# Reading a nanobody interface on lipoyl synthase

The starting design is a 120-residue nanobody that sits against a helical surface of lipoyl synthase from an FCB group bacterium. Every structure and binding effect described here is a computational prediction, not a measurement.

Target sequence: MILGDVCTRACGFCAVKTGKPTWNDPLEPFRTAMAVKKMKLKHVVITSVDRDDIKNDFGASIWEKTIREIHKYVPDCTVEVLTPDFRGDKSLLKKVFNAKPEIFSHNVECVERISKVVRTQADWKRSLNVLRYSSDHGLLTKTGIMVGLGETSDEVIKTMEEVHDVGVSIFTIGQYLQPTKNHLKVKSYITEDIFDQYKNIGIEIGFDIVESGPLVRSSYHADEQARLAIK

Starting nanobody: QVQLQESGGGLVQPGGSLRLSCAASGFTFSDAMMNWVRQAPEKGLEWVSTILKGGSGTYYKDSVKGRFTVSRDNAKNTLYLQMNSLKPEDAAQYYCATHIKEGGITNKYRGQGTQVTVSS

Predicted starting complex, target first:
């Protein structure tokens, strides 16, 4: 995770602290690349908190430099970025896109109806636009949701159609698990059979890769996803 | 060997109806989730509908919901798509499709398709 550990947005299912961040380190991109090199990773997933408090770019320049430093110092490692929405600013997103991550990921997190209830300051249409901009830029685009928050199967399938329509190629579906007692409760535990139904429908909708199961997260089989999708 | 044969396509006027059939063989049809997909000229494949192996679970693309009905007859190994209130945008080659787990590998199967033409 880059850009510290304090998020500027409150979220009902996120375990990250919310508040006024004080951390900013211009050498973080280089240190991240050195950590990746030391760990001898073939694929890395870079994440951060939302940094609406960083004037002018919401941290986009740090994302850009981190991608470039990893490519420079660890050229055999593929880079997946899991980014915030940058307030939907196309010029800031383009900074990240021009660094040419192998996979660009921005999670829509849950179905639209629930997103409007639980994701303070989140905008469903903004997230879809971010994904569309990535796909239009020619990047391999990924998103995902958590289920078990009270959504219906029809809502999950509609979400798959909507994100596929904006150019998403990789879709992940996992079971929401409560991070702490102060977060949203699990409304239901989705069966493996239902996860299999979602996978089959997602493949027929046209995703290149669908990962669907109770233990699936954005990082689940991410290196295998990169190898299959680049071929 | 898995075989899927679609039939029942044709030419129909806007607002008309057609019923597509898909005859299946070479696998246990009653254990399989079945799908309808379509392809319009110069477009990619588009998912239309899914029916679960028990027949009661059905899913539809939003643009066809309320107009199309997917059904199956497990005794006849046949999948159906009843299409009502057809629109010009429904014109496409329609395929039935399934995914079958064989020896730990999931294999995809699609028939040759049947043409649906909607014209005034």
């Amino acid at each position: 995770m880059i850009l510290g550990d304090v998020c500027t947005r409150a979220c009902g299912f996120c375990a990250v602290k919310t508040g006024k961040p004080t951390w900013n380190d211009p050498l973080e991109p280089f240190r991240t690349a050195m950590a990746v090199k030391k760990m001898k990773l073939k694929h890395v997933v870079i994440t951060s908190v939302d940094r609406d408090d960083i004037k002018n770019d919401f941290g986009a320049s740090i994302w850009e430099k981190t991608i470039r430093e990893i490519h420079k110092y660890v050229p055999d490692c593929t880079v997946e970025v899991l980014t915030p929405d940058f307030r939907g600013d196309k010029s800031l997103l383009k900074k990240v896109f021009n660094a040419k991550p192998e996979i660009f990921s921005h999670n829509v997190e849950c179905v639209e109806r629930i997103s409007k209830v639980v994701r303070t300051q989140a905008d469903w249409k903004r997230s879809l636009n971010v994904l569309r901009y990535s796909s239009d830029h020619g990047l391999l685009t990924k998103t995902g949701i958590m289920v078990g928050l009270g959504e219906t199967s029809d809502e999950v399938i509609k979400t798959m159609e909507e994100v596929h329509d904006v150019g998403v190629s990789i879709f992940t579906i996992g079971q929401y698990l409560q991070p702490t007692k102060n977060h949203l409760k699990v409304k239901s535990y989705i069966t493996e059979d239902i996860f299999d139904q979602y996978k089959n429908i997602g493949i027929e909708i046209g995703f290149d890769i669908v990962e669907s199961g109770p233990l699936v997260r954005s990082s689940y089989h991410a290196d295998e996803q990169a190898r299959l999708a680049i071929k | 060997q898995v075989q899927l044969q679609e039939s029942g396509g044709g030419l129909v006027q806007p607002g008309g109806s057609l019923r597509l059939s898909c005859a299946a063989s070479g696998f246990t049809f009653s254990d399989a989730m079945m799908n309808w997909v379509r392809q319009a000229p110069e477009k990619g494949l588009e998912w239309v509908s899914t029916i679960l192996k028990g027949g009661s679970g059905t899913y539809y693309k939003d643009s066809v919901k309320g107009r199309f009905t997917v059904s199956r007859d497990n005794a006849k190994n046949t999948l159906y798509l009843q299409m009502n209130s057809l629109k010009p945008e429904d014109a496409a080659q329609y395929y039935c499709a399934t995914h079958i787990k064989e020896g730990g590998i999931t294999n995809k199967y699609r028939g040759q398709g049947t043409q649906v033409t909607v014209s005034s």

Numbering runs sequentially along each chain, not by an antibody scheme. Residues numbered above 120 belong to the target, and all others mentioned belong to the binder.

The binder's framework Trp47 lies across target Ile157, Glu161, Ile201, Glu204 and Ile205, while Lys61 forms a salt bridge with Glu161. CDR2 contributes Thr50, Leu52 and Tyr59. Met33 and Asn35 of CDR1, with His99 and Lys108 of CDR3, meet the helix that carries Gln197, Asn200, Ile203 and Glu204.

Each variant makes one change to the incumbent, the best design so far.

## 1. Asn35Lys

Problem: Asn35 in CDR1 rests against target Glu204. Is the Asn35Lys variant predicted to bind better or worse than the incumbent?

Solution: Far worse, and no reliable pose emerges. Lysine might seem a natural partner for glutamate, but its longer side chain may not fit here.

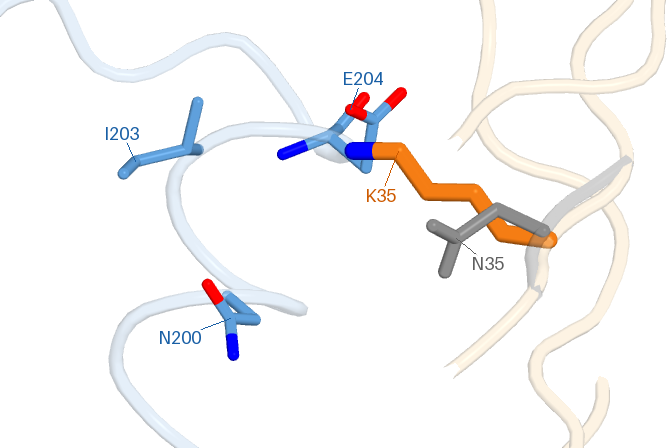
Asn35Lys laid onto the incumbent's pose, with the old side chain gray, the new one orange, and target Asn200, Ile203 and Glu204 blue. In every panel, a dashed line is a polar contact in that particular model; the text follows the consensus of the predictions, so the two can differ.

## 2. His99Gly

Problem: His99 in CDR3 hydrogen-bonds to target Asn200 and Glu204 and touches Ile203. With His99Gly, does the binder hold on any differently?

Solution: Yes, it is predicted to lose some hold, and its placement becomes uncertain. Removing the side chain probably costs both polar bonding and packing.

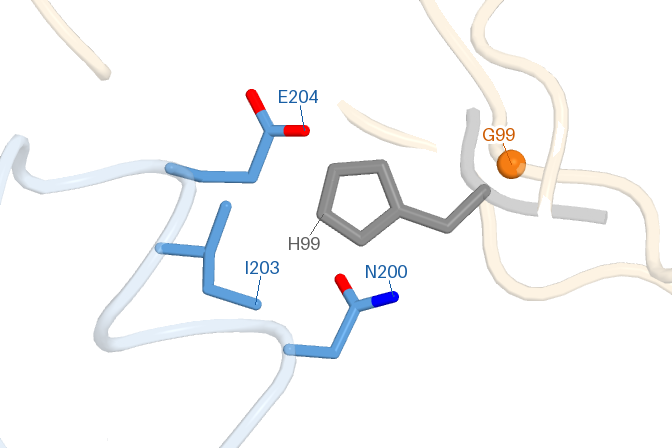
His99Gly beside target Asn200, Ile203 and Glu204.

## 3. Tyr59Val

Problem: Tyr59 in CDR2 lies against target Ser153, Ile157 and Ile201. True or false: Tyr59Val would favor binding.

Solution: False; it is predicted to disfavor binding strongly, and the model cannot settle on a pose. Valine is hydrophobic, but probably too short to cover the isoleucines as the ring does.

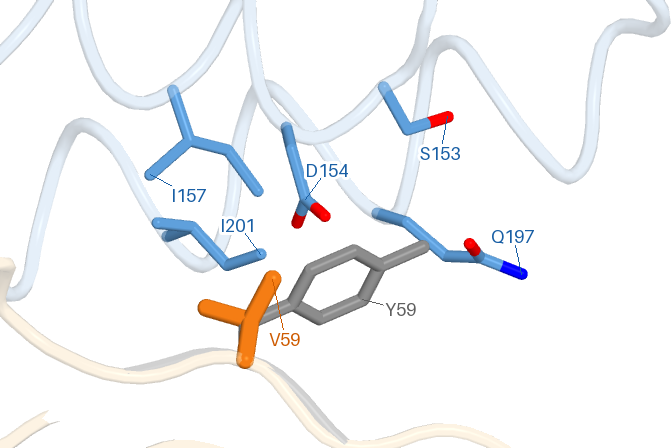
Tyr59Val laid onto the incumbent's pose, near target Ser153, Ile157 and Ile201.

## 4. Lys108Tyr

Problem: Lys108 in CDR3 leans on target Ile203. Is Lys108Tyr a help, a hindrance or neither?

Solution: A large hindrance to predicted binding, with no dependable placement. A flexible positive side chain may suit the surroundings of acidic Glu204 better than a neutral ring does.

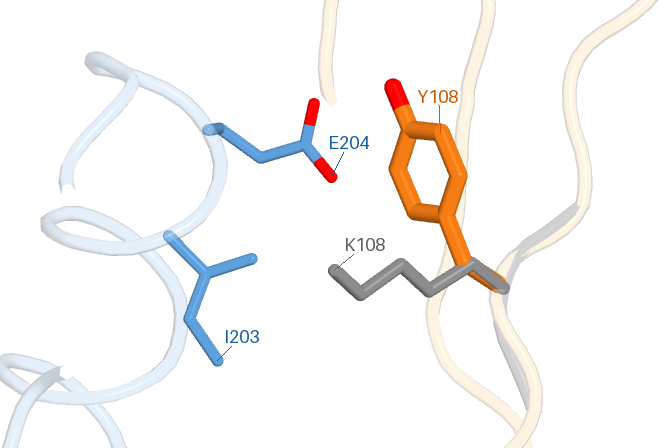
Lys108Tyr laid onto the incumbent's pose, near target Ile203 and Glu204.

## 5. Asn35Tyr

Problem: Asn35 meets target Glu204 with a small amide. Does the Asn35Tyr variant lose or gain affinity?

Solution: It loses a great deal of predicted affinity, and its contacts cannot be read with confidence. Both lysine and tyrosine fare badly here, which suggests limited room.

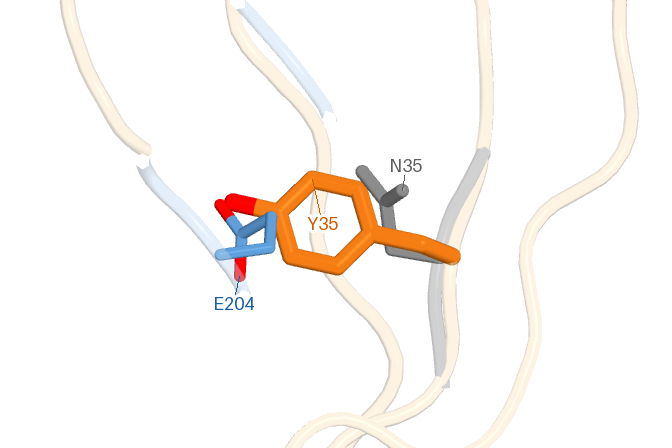
Asn35Tyr laid onto the incumbent's pose, near target Glu204.

## 6. His99Thr

Problem: His99 spans target Asn200, Ile203 and Glu204. Does His99Thr leave binding increased, decreased or unchanged?

Solution: About unchanged in the prediction, so the incumbent keeps histidine. Threonine retains the hydrogen bond to Asn200 and gives up the other contacts. Set beside the glycine result, this suggests that the Asn200 bond is an important part of this position's job.

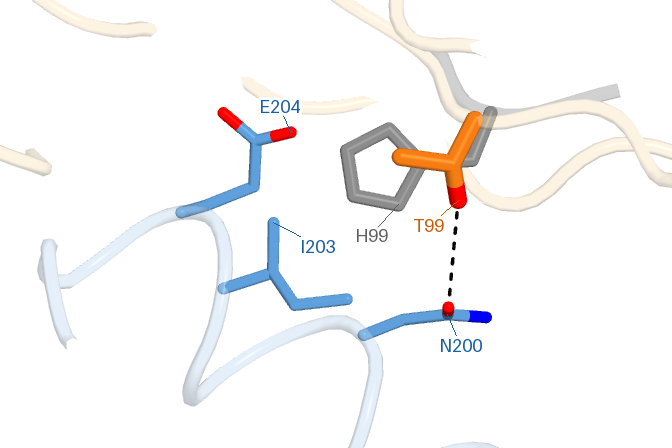
His99Thr beside target Asn200, Ile203 and Glu204.

## 7. Lys108Arg

Problem: Lys108 touches target Ile203. Does the Lys108Arg variant bind better or worse than the incumbent?

Solution: Better; predicted binding improves, and this variant becomes the incumbent. Arg108 lies against Glu204 and forms a salt bridge, plausibly because its broad guanidinium group pairs well with a carboxylate. Elsewhere, Met33 gains contact with target Ile201, and Tyr59 with Asp154.

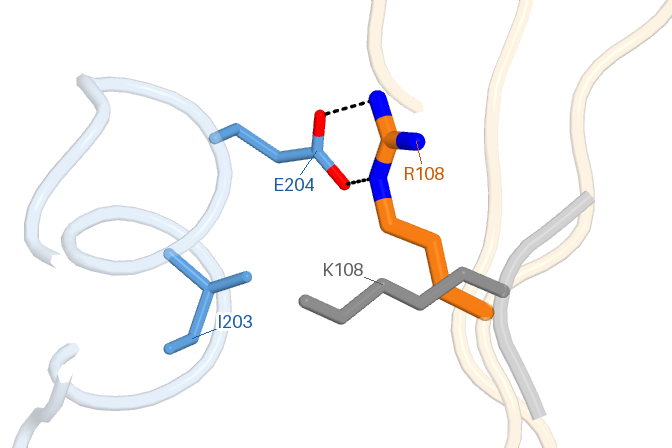
Lys108Arg beside target Ile203 and Glu204.

## 8. Met33Trp

Problem: Met33 in CDR1 now nestles against target Gln197, Asn200 and Ile201. If we swap in Met33Trp, does the binder's hold change?

Solution: Yes, its predicted hold weakens sharply, and no trustworthy arrangement is found. A rigid indole may be unable to follow the surface as flexible methionine does.

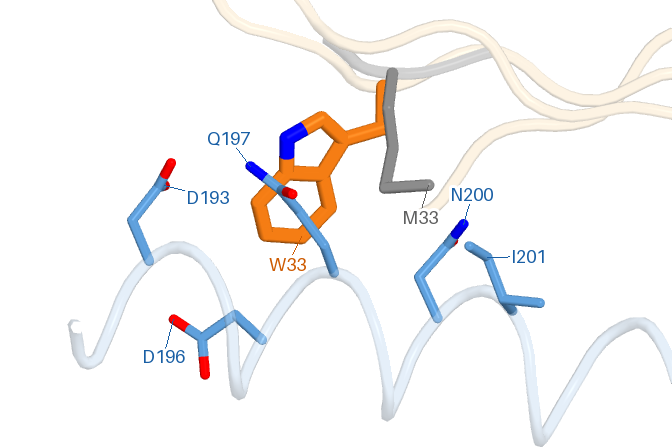
Met33Trp with nearby target residues, including Gln197, Asn200 and Ile201.

## 9. Leu52Met

Problem: Leu52 in CDR2 touches target Gln197. True or false: relative to the incumbent, Leu52Met would favor binding.

Solution: False; it is expected to disfavor binding. Methionine still touches Gln197, so the contacts do not explain the drop.

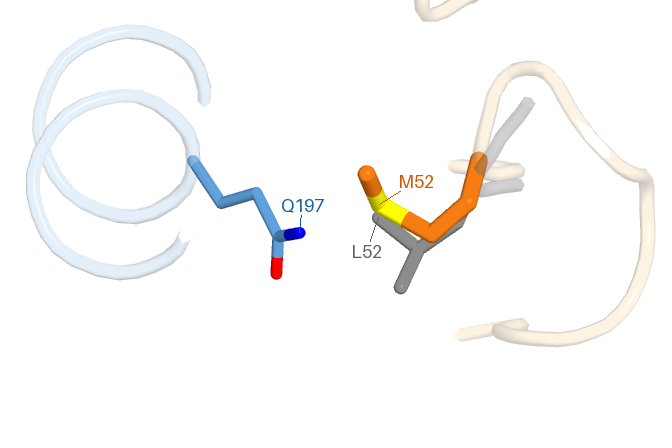
Leu52Met beside target Gln197.

## 10. Leu52Gly

Problem: Leu52Gly removes the side chain that meets target Gln197. What is the verdict: help, hindrance or neither?

Solution: A help to predicted binding, so Gly52 joins Arg108 in the incumbent. Glycine makes no lasting contact itself, but Tyr59 now touches and hydrogen-bonds to Gln197, leaving Ser153 and Asp154. Met33 trades Ile201 for Asp196. Removing bulk may let these neighbors settle against the helix in a way that neither leucine nor methionine allows.

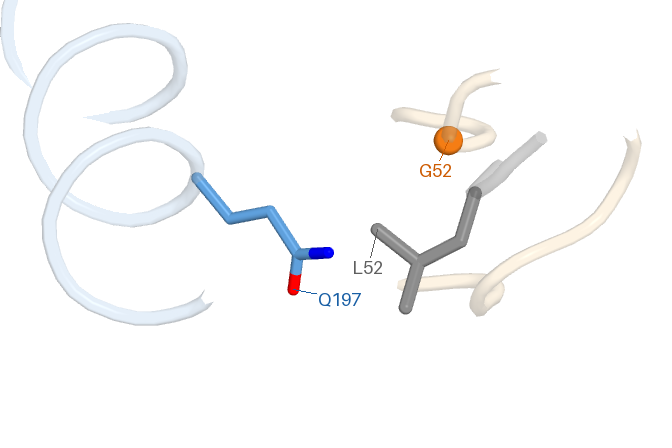
Leu52Gly beside target Gln197.

## 11. Met33Trp alongside Gly52

Problem: Met33 now contacts target Asp196, Gln197 and Asn200. In this setting, does Met33Trp lose or gain affinity?

Solution: It loses much of its computed affinity. Tryptophan reaches the same residues, but Trp47 loses its packing against Glu161, and His99 against Asn200. The bulky ring seems to disturb the fit elsewhere.

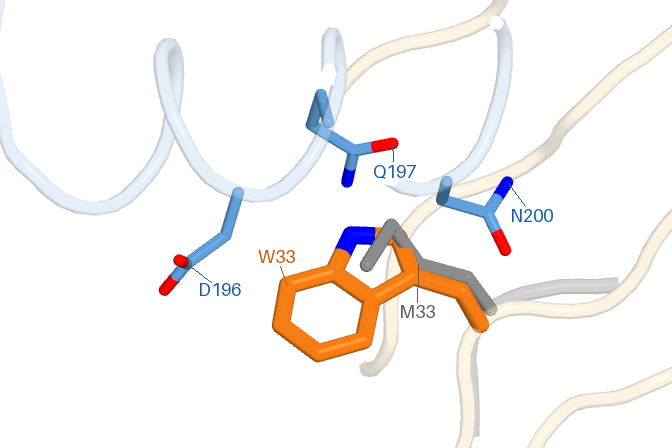
Met33Trp beside target Asp196, Gln197 and Asn200.

## 12. His99Tyr

Problem: His99 still hydrogen-bonds to target Asn200 and Glu204 and contacts Ile203. Is binding increased, decreased or unchanged by His99Tyr?

Solution: Greatly decreased, by prediction. Tyrosine touches Asn200 and Ile203 but makes neither hydrogen bond, and Trp47 slips off Glu161. Thr50 gains a bond to Asn200 and Tyr59 regains Ser153, apparently too little to compensate. The longer ring probably puts its polar group out of position.

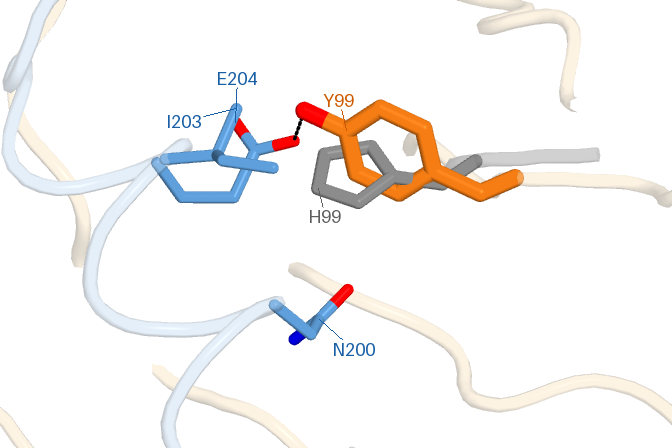
His99Tyr beside target Asn200, Ile203 and Glu204.

## 13. Arg108Glu

Problem: In the current incumbent, Arg108 only grazes target Ile203. Does the Arg108Glu variant bind better or worse?

Solution: Far worse; predicted binding drops steeply. The binder adopts a different pose, with Glu108 just brushing target Lys158. Repulsion from Glu204 may disfavor the earlier arrangement.

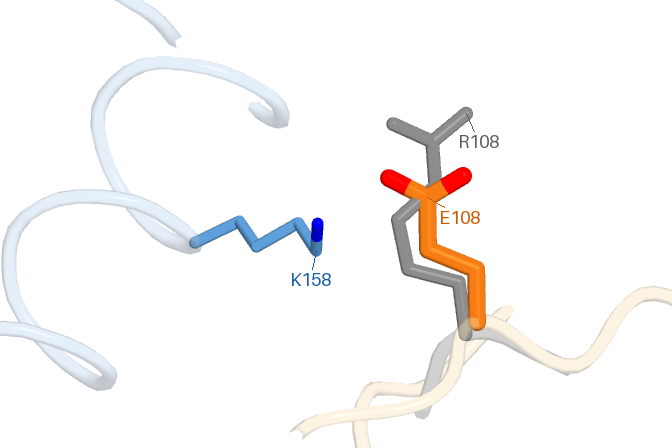
Arg108Glu near target Lys158, with the old binder laid onto the new pose.

## 14. Met33Tyr

Problem: Met33 lies along target Asp196, Gln197 and Asn200. With Met33Tyr, does the binder hold on any differently?

Solution: Yes, its modelled grip is much weaker. Tyrosine keeps those contacts and adds a hydrogen bond to Asp196, yet Trp47 loses Glu161. As with tryptophan, a ring here may cost more across the interface than it gains locally.

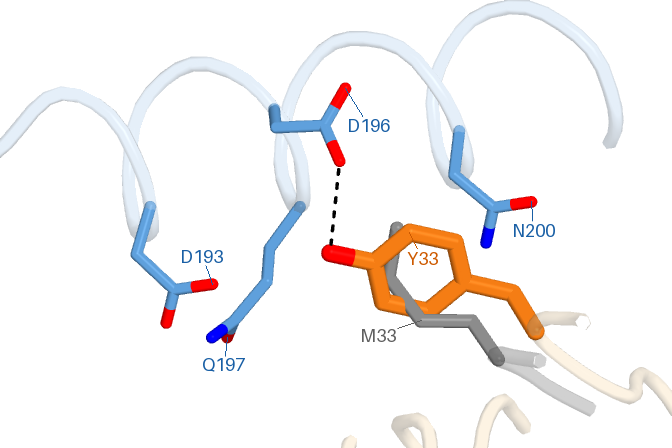
Met33Tyr beside target Asp193, Asp196, Gln197 and Asn200.

## 15. Arg108Val

Problem: Arg108 has only a glancing contact with target Ile203. True or false: Arg108Val would favor binding.

Solution: False; predicted binding falls a long way, and the pose is left unresolved. Tyrosine, glutamate and valine all remove the positive charge, which suggests that it matters even without a persistent salt bridge.

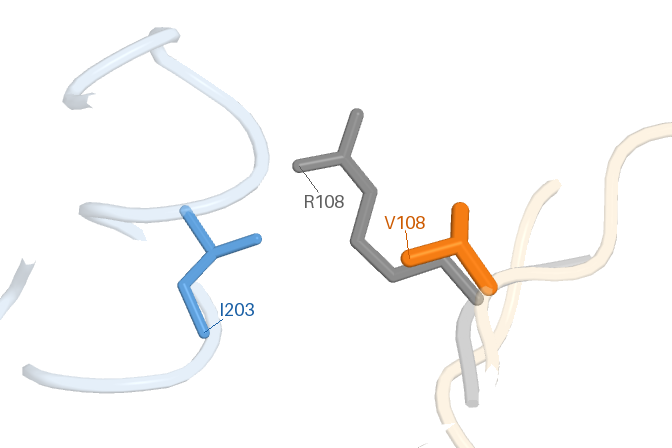
Arg108Val laid onto the incumbent's pose, near target Ile203.

## 16. His99Asp

Problem: His99 sits against target Ile203 while bonding to Asn200 and Glu204. Is His99Asp a help, a hindrance or neither?

Solution: A major hindrance in the prediction, with no convincing bound structure. Aspartate would put a negative charge beside Glu204, so repulsion is a likely cause.

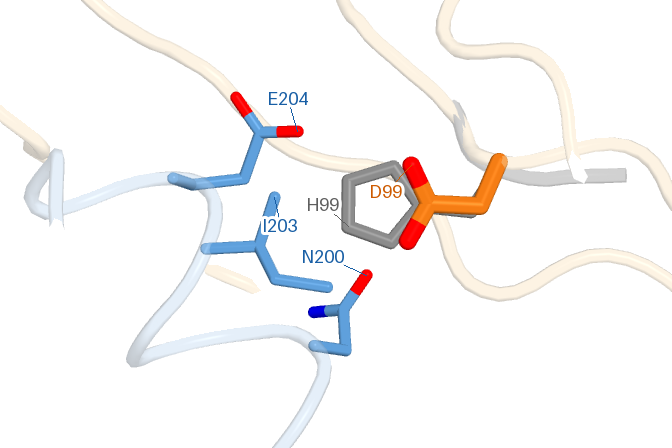
His99Asp laid onto the incumbent's pose, near target Asn200, Ile203 and Glu204.

## What this target wants

The best design carries Lys108Arg and Leu52Gly. It is predicted to bind far better than the start, with moderate confidence in the modelled interface.

Final nanobody: QVQLQESGGGLVQPGGSLRLSCAASGFTFSDAMMNWVRQAPEKGLEWVSTIGKGGSGTYYKDSVKGRFTVSRDNAKNTLYLQMNSLKPEDAAQYYCATHIKEGGITNRYRGQGTQVTVSS

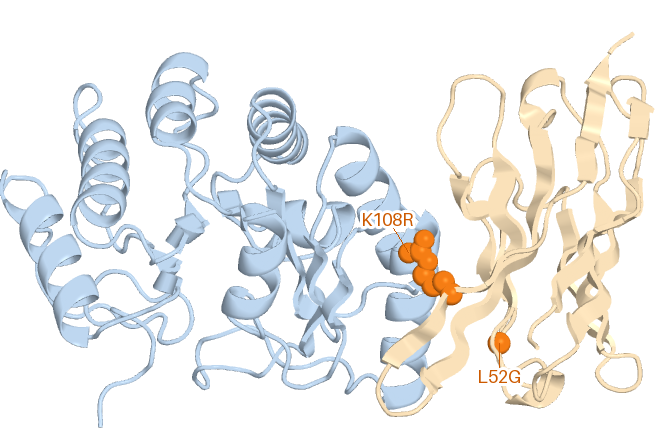
The final complex, with the target pale blue, the binder pale orange, and the changes Leu52Gly and Lys108Arg marked by orange spheres.

The predictions favor aromatic cover for the target's isoleucine patch, supplied by binder Trp47 and Tyr59 with support from Thr50. Around it, Val37 touches target Glu204, and Lys61 and Lys65 form salt bridges with Glu161 and Asp154, respectively. Of these binder residues, only Tyr59 is tested by a variant.

Along the helix from Asp196 to Glu204, the predictions favor flexible methionine at binder position 33, compact asparagine at 35, and histidine or threonine at 99 to hydrogen-bond with Asn200. Position 52 does best with glycine, and 108 with a positive charge, preferably arginine.

They disfavor rings at 33, long or bulky side chains at 35 and 52, valine at 59, and loss of the positive charge at 108. At 99, they argue against glycine and more strongly against tyrosine and aspartate.